Nanobody edits at a helical site on a bacterial lysozyme

The target was a lysozyme from Alphaproteobacteria, possibly a single domain of the protein. The site was a mostly helical surface with an adjoining loop. None of these binders was made or assayed, and all structures and outcomes were computed.

Target sequence: MVSLACIELVKKFEGCRLESYRCPANVPTVGWGHTGREVHDGLEISQAQADAWLMEDLLEAEKDVRFLVGKHPVSENQMSALTSFQFNTGKLAGSTLLRKVCEGDFDGASNEFSRWVHASGKVLPGLVRRRAAEAELFESEDV

Starting nanobody, numbered sequentially rather than by an antibody scheme: QVQLQESGGGLVQPGGSLRLSCAASGTTSSLKYMGWYRQAPGKERELVASIYGRDNIHYAESVEGRFTISRDNVKNTLYLQMNSLKPEDTAMYYCRDFLTDSWGQGTQVTVSS

Predicted complex (target, then binder):
């Protein structure tokens, strides 16, 4: 089950569009960044459908994270942060972030989020803020 | 609100050095996600040095090896050490806090013979 913390973090940084549009890579996109064969030009969806697809996409990302982390222990907040990262980047496999998680170097892992702030060779301030929020979640405990 | 104030600019000869400071005040600032930008007359602002998290530092190619970004969390101050200055480094320099999207008012650096 994808955590509420993960869902809220992703919604904070993803825009939700109920009419399909084309992303900068010319891919039909709708809802909370959802793509796929079902998304075509002119598609309109309800908020309920947008949220349902977000849940499916986050569950897939979490499944990938669980596979990559394997049996190495992580907290629920750490899993949530990694799921958000995987959802947004798709690049957890092979990353230094993953390696440090698997080594139990959680301070080092938390710092690795800050390396993922570029798009097309340029720093995007929105990605800086997103990675900072993921790192904060990764470090957080109940207060 | 984070408030940022740059200082340390001035007139310097080619080959000289300056250290810029960016003092942060207001609400608690982490200085974790900070950058130095510059803007020369007639040009767009460009990021020249940045620090993300604990120690992830980036430099523009044009300043790598000559400029060093650092911070002092006790004094709540970001620094830019600029060595081997060139006329093309002439610009207004700004610090930016990425988390709050805050900018300072800038400090002028002028490098001329």
């Amino acid at each position: 089950m994808v955590s509420l913390a993960c869902i809220e973090l992703v919604k904070k940084f993803e825009g939700c569009r109920l009419e399909s549009y084309r992303c900068p890579a010319n891919v039909p996109t709708v809802g909370w960044g959802h793509t796929g064969r079902e998304v075509h030009d002119g598609l309109e969806i309800s908020q309920a459908q947008a949220d349902a697809w977000l849940m499916e996409d986050l569950l897939e990302a979490e499944k990938d994270v669980r596979f990559l982390v394997g049996k190495h222990p992580v907290s629920e907040n750490q899993m949530s942060a990694l799921t958000s990262f995987q959802f947004n980047t798709g690049k957890l496999a092979g990353s230094t972030l993953l390696r440090k998680v698997c080594e139990g170097d959680f301070d080092g892992a938390s710092n690795e989020f800050s390396r993922w702030v570029h798009a097309s060779g340029k720093v995007l301030p929105g990605l800086v803020r997103r990675r900072a929020a993921e790192a904060e979640l990764f470090e957080s405990e109940d207060v | 609100q984070v408030q940022l104030q740059e200082s340390g600019g001035g007139l310097v000869q080619p080959g000289g050095s300056l250290r810029l400071s960016c003092a942060a005040s207001g609400t608690t600032s982490s200085l974790k996600y900070m950058g130095w930008y510059r803007q020369a007359p007639g040009k767009e602002r460009e990021l020249v040095a940045s620090i993300y998290g604990r120690d992830n530092i980036h430099y523009a190619e044009s300043v790598e090896g000559r400029f060093t970004i650092s911070r002092d969390n006790v004094k709540n101050t970001l620094y830019l050490q600029m060595n081997s200055l060139k006329p093309e480094d002439t610009a207004m320099y700004y610090c930016r806090d990425f988390l709050t999207d805050s900018w300072g008012q800038g400090t002028q650096v002028t490098v001329s013979s």

In the starting model, binder Y33 in CDR1 rested on target V128 and A132, and framework L47 lay against target V123. CDR2 hydrogen-bonded to target N111, S114 and R115 and covered nearby valines, while CDR3 met target P125, V128 and R129. This design served as the first lead. All edited positions below belong to the binder.

With Y to N at position 52, D to S at 55 and L to T at 99, the first mutant was predicted to engage the target far worse than the current lead. Y52 had covered target V117, V123 and V128, D55 had hydrogen-bonded to target N111, and L99 had leaned on target R129. The mutant could not be placed reliably. Lost nonpolar surface was a plausible cause, but no edit was isolated.

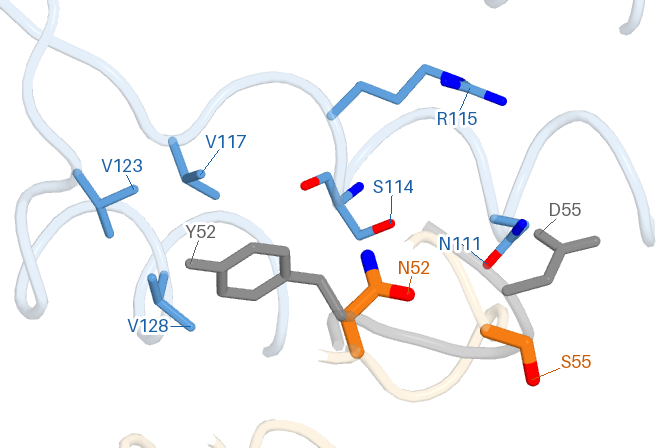
Y to N at 52 and D to S at 55, laid onto the earlier pose near target N111, S114 and V117, with old side chains gray, new ones orange and target residues blue. In every panel, a dashed line is a polar contact in that particular model; the text counts only contacts that most of the models share.

Predicted binding by the mutant with Y to F at position 33 and G to E at 53 trailed the current lead by a wide margin. It had no dependable bound arrangement. The ring over target V128 and A132 lost its hydroxyl, and a glycine that had only grazed target N111 and S114 gained a charged side chain, for which there may have been little room.

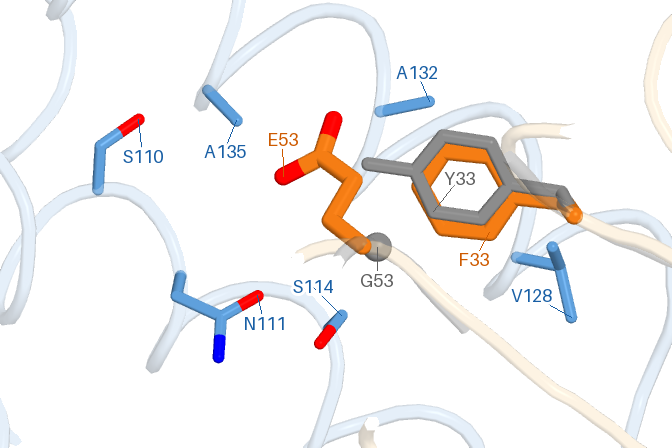
Y to F at 33 and G to E at 53, overlaid on the earlier pose beside target N111, S114, V128 and A132.

Combining Y to W at position 52, N to S at 56 and L to V at 99 greatly weakened the modelled interaction. N56 had hydrogen-bonded to target S114, R115 and the backbone of N111, a span that serine might not bridge. The bulkier ring at 52 and shorter chain at 99 could also have mattered, but the new contacts were uncertain.

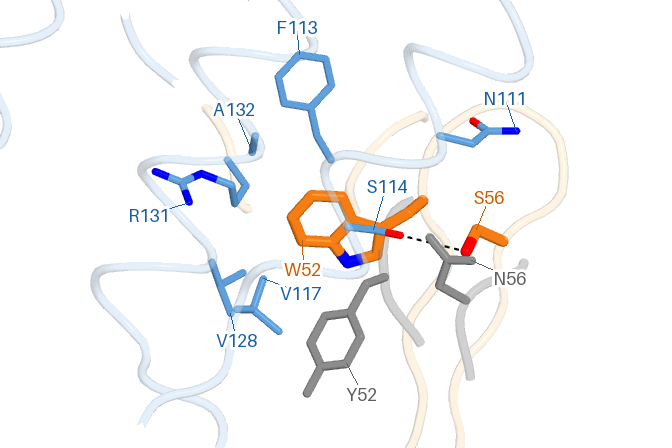
Y to W at 52 and N to S at 56, with target N111, S114, V117 and V128.

The mutant with R to T at position 54, modelled with the target, appeared a far weaker binder, and its placement was unreliable. R54 had made a backbone hydrogen bond to target N111, which threonine could in principle keep, so the contacts did not explain the loss. A beta-branched residue may have disturbed the shape of CDR2.

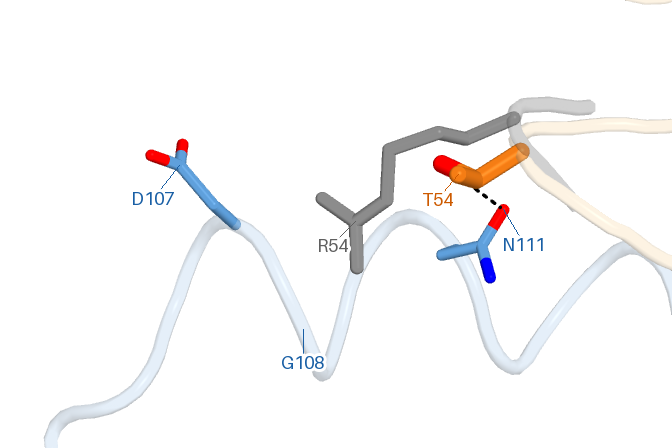
R to T at 54, with target D107, G108 and N111.

For L to I at position 99, the prediction placed the mutant far above the current lead. Both isomers rested on target R129, and binder R54 gained side-on contact with target N111. A subtle shift in seating was possible, though these small differences hardly accounted for so large a gain. This mutant became the current lead, carrying I99 forward.

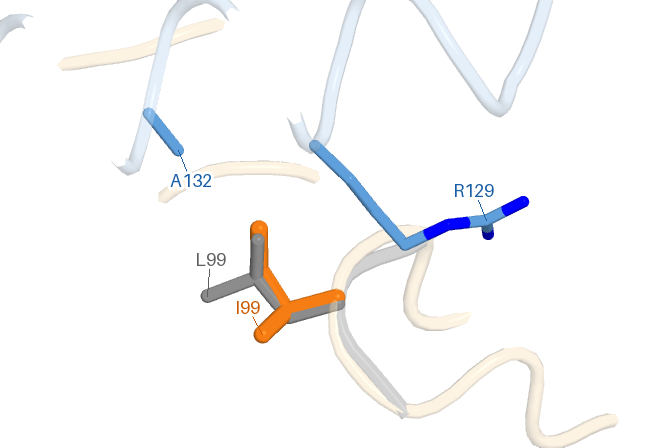
L to I at 99, with target R129 and A132.

The binder with F to E at position 98 was expected to bind far less avidly than the current lead. F98 had set its ring against target P125 and V128 and made a backbone hydrogen bond to target R129. No trustworthy complex emerged with glutamate, whose charge probably suited that nonpolar patch poorly despite the nearby arginine.

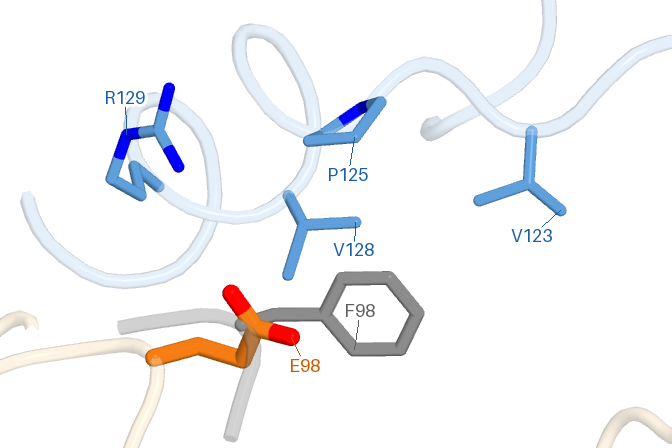
F to E at 98, with target V123, P125, V128 and R129.

With Y to W at position 33 and R to T at 54, predicted engagement was far worse than for the current lead. The model left open whether tryptophan kept tyrosine's hold on target V128 and A132. Since T54 had already been very costly alone, this mutant said little about W33.

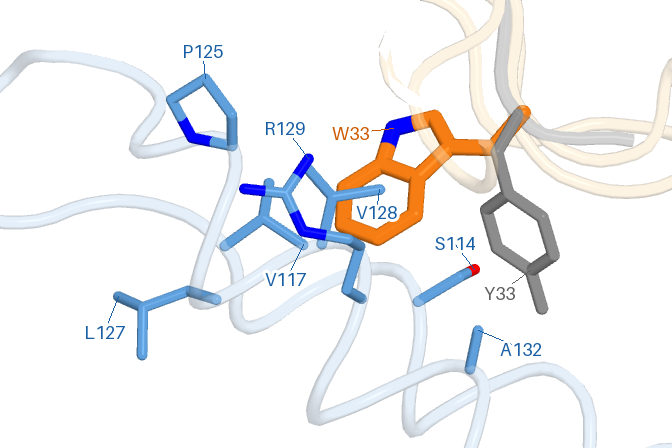
Y to W at 33, superimposed on the earlier pose near target S114, V128 and A132.

Computed binding after Y to R at position 33, N to D at 56 and F to I at 98 fell far behind the current lead, with no settled geometry. The aromatic rings at 33 and 98 had both touched target V128, and replacing them may have left it poorly covered. Aspartate also removed a hydrogen-bond donor beside target S114.

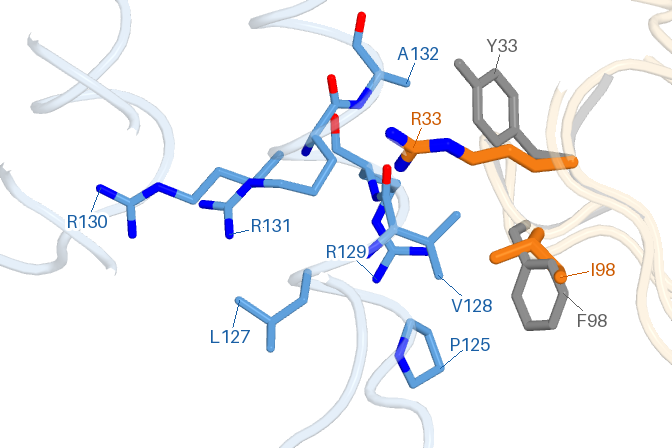
Y to R at 33 and F to I at 98, laid onto the earlier pose near target P125, V128 and A132.

The edit S to R at position 30 weakened the predicted interaction. Neither residue held a lasting contact with the target from this CDR1 position, so the interface offered no explanation. The current lead kept its serine.

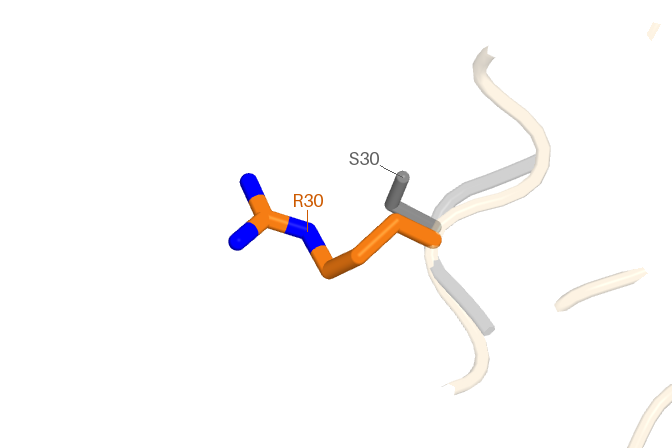
S to R at 30, with no target residue near enough to draw.

Modelled with R to H at position 54, R to Y at 96 and F to E at 98, the nanobody seemed a far weaker binder and had no clear position on the target. R96 had touched target P125 while sitting near the like charge of target R129. Any relief of that repulsion could not be judged alongside E98, already damaging alone, and the change next to target N111.

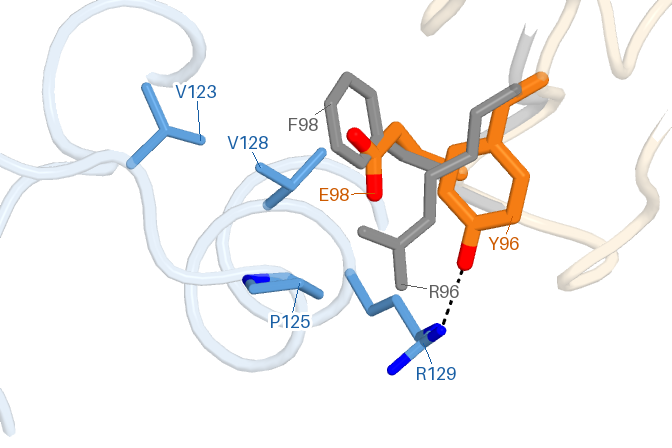
F to E at 98 and R to Y at 96, with target P125, V128 and R129.

For R to Q at position 54, F to W at 98 and I to E at 99, the calculation put the mutant far below the current lead. The old residues had lain against target N111, P125, V128 and R129. Glutamate might have paired with that arginine, but the model was too uncertain to support such a bridge or to single out a cause.

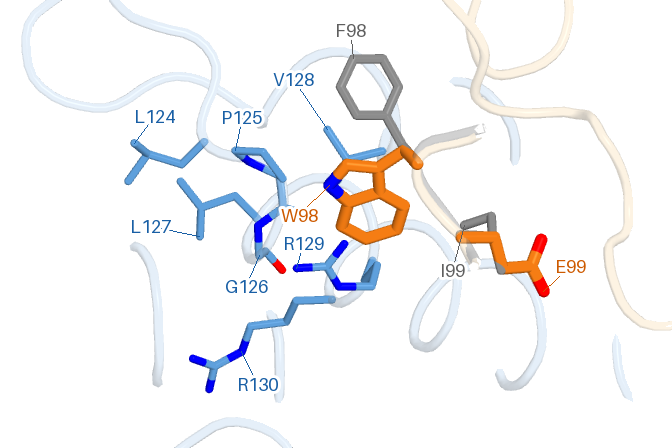
F to W at 98 and I to E at 99, overlaid on the earlier pose by target P125, V128 and R129.

The mutant with S to R at position 30, Y to I at 52 and F to W at 98 was predicted to bind far less avidly than the current lead. I52 kept the backbone hydrogen bond to target S114 and touched S114 and V117, but lost tyrosine's reach to V123 and V128. W98 preserved the phenylalanine contacts and added target V123, while R30 stayed free. Thinner coverage of the valines from position 52 may have hurt, although R30 had also been unfavorable alone.

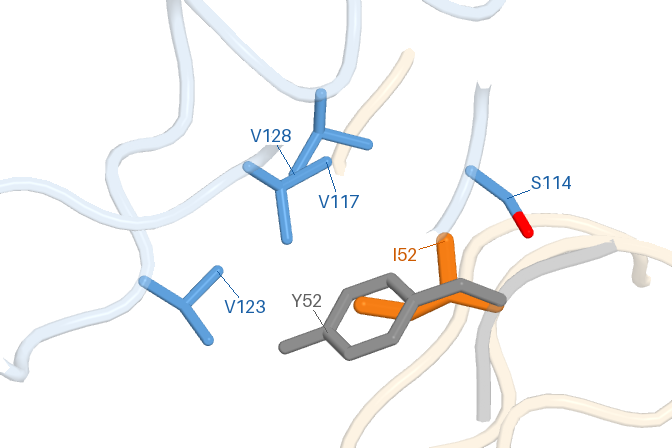
Y to I at 52, with target S114, V117, V123 and V128.

With Y to M at position 33, D to S at 55 and N to Y at 56, the target was engaged far worse in the model than by the current lead. The edits removed a ring from target V128 and A132 and replaced the hydrogen-bond partners of target N111 and S114. Any of these could have contributed, and the new contacts were unresolved.

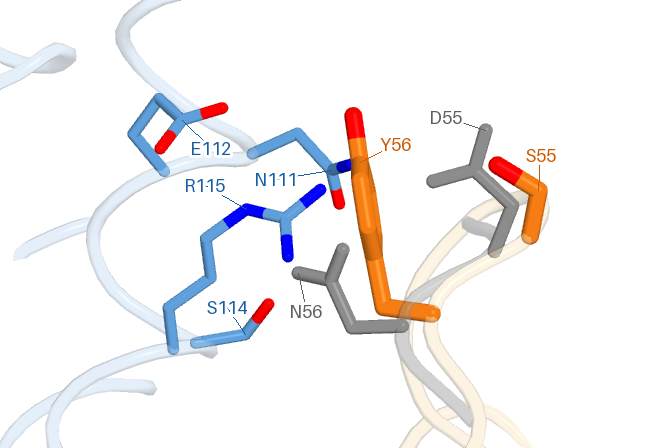
N to Y at 56 and D to S at 55, superimposed on the earlier pose beside target N111, S114 and R115.

Predicted binding with K to L at position 32 and F to E at 98 lagged far behind the current lead, without a credible complex. K32 had made no persistent target contact. Losing the ring against target P125 and V128 was probably enough, given the earlier result for E98 alone.

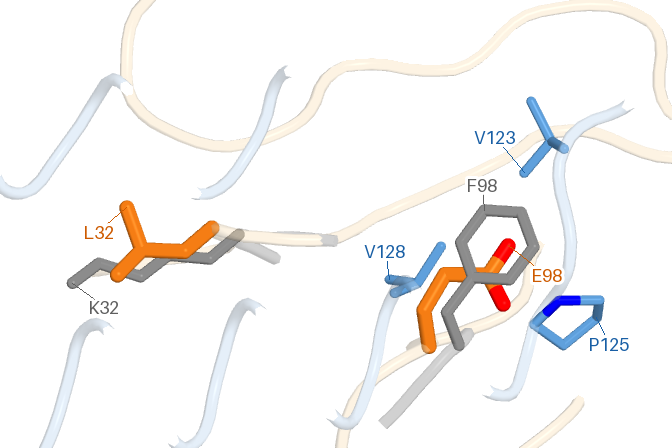
F to E at 98 and K to L at 32, with target V123, P125 and V128.

Together, S to R at position 30, Y to W at 33 and Y to L at 52 strengthened the predicted interaction. W33 retained target V128 and A132 and spread onto F113, S114, R131 and A135. L52 kept target V117 and V128 but gave up V123 and the backbone bond to S114. R30 had no stable partner.

Elsewhere, binder K32 formed a salt bridge with target E139, binder H58 met target V123, and binder N56 settled against target S114. Binder R96 and I99 lost contact with target P125 and R129, respectively. The smaller leucine may have made room for the broad indole, though no edit could be credited alone. All three were carried into the new lead.

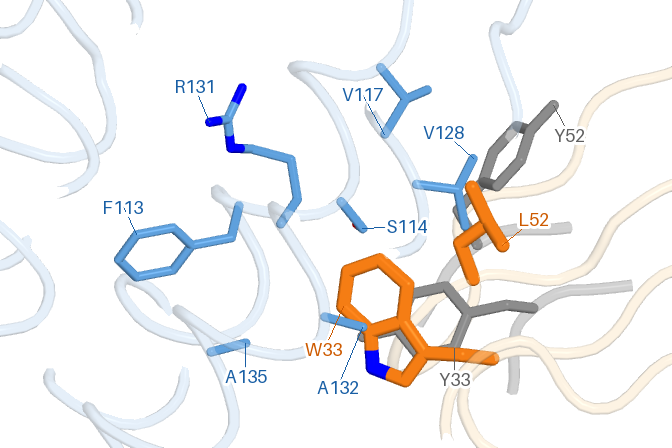
Y to W at 33 and Y to L at 52, with target F113, S114, V117, V128, R131, A132 and A135.

The mutant with R to N at position 54 and I to L at 99 appeared, in the modelled complex, a far stronger binder than the current lead. N54 kept arginine's backbone hydrogen bond and close contact with target N111. I99 had by now shifted onto target E136, and L99 touched both E136 and A132. Leucine, the poorer option in the starting design, may have suited the rearranged interface, or N54 may have supplied the gain. Both edits were kept in the current lead.

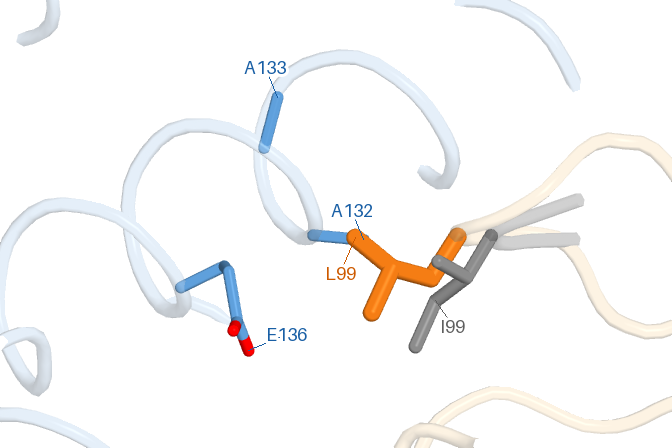
I to L at 99, with target A132, A133 and E136.

For N to G at position 56, F to A at 98 and L to H at 99, the prediction came out far below the current lead. N56 had bonded to the backbone of target S114, F98 had covered target P125, V128 and R129, and L99 had met target A132 and E136. No reliable fit was found, plausibly because so much side-chain contact was removed or made polar at once.

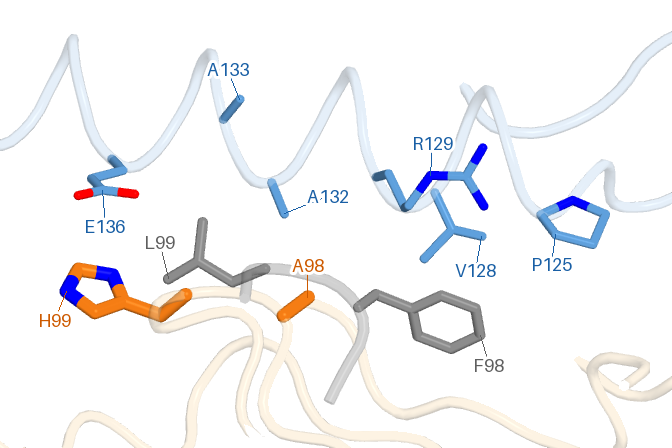
L to H at 99 and F to A at 98, with target P125, V128, R129, A132 and E136.

The best design was the sixteenth mutant, predicted to bind far better than the start and modelled with a confident interface. It carried S to R at position 30, Y to W at 33, Y to L at 52 and R to N at 54, with position 99 back at leucine.

Final sequence: QVQLQESGGGLVQPGGSLRLSCAASGTTSRLKWMGWYRQAPGKERELVASILGNDNIHYAESVEGRFTISRDNVKNTLYLQMNSLKPEDTAMYYCRDFLTDSWGQGTQVTVSS

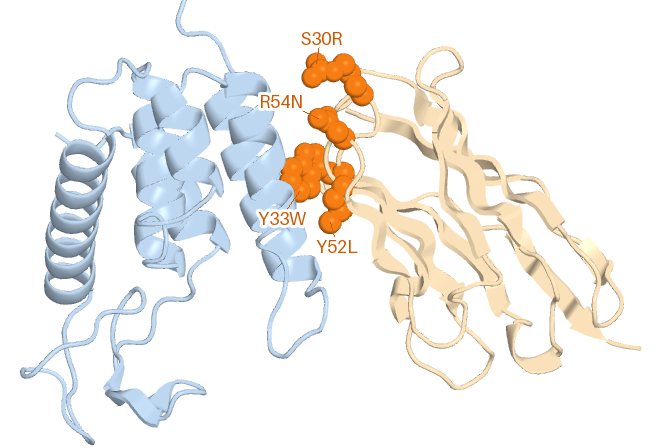
The whole final complex, with the target pale blue, the binder pale orange and side chains that differ from the start as orange spheres.

The predictions favored a binder that covered the nonpolar surface around target V128. In the best design, this meant a broad aromatic at 33 paired with leucine at 52, and phenylalanine at 98 over target P125, V128 and R129, with binder L47 and H58 covering target V123. Position 99 did well with leucine or isoleucine, and the choice may have depended on the rest of the interface.

At the edges, the favored design used compact polar side chains, with binder N54 at target N111 and binder N56 at target S114. Binder R30 and K32 both formed salt bridges with target E139 in the final model, although R30 alone had been unfavorable in an earlier lead. Binder R96 remained near target R129, a possible repulsion that was never examined separately.

The predictions argued most directly against glutamate at 98 and threonine at 54. Mutants that removed the aromatic ring at 33, put glutamate at 53, replaced D55 or N56, or made 99 polar also fared badly, but always with other edits present, so those cautions were less certain.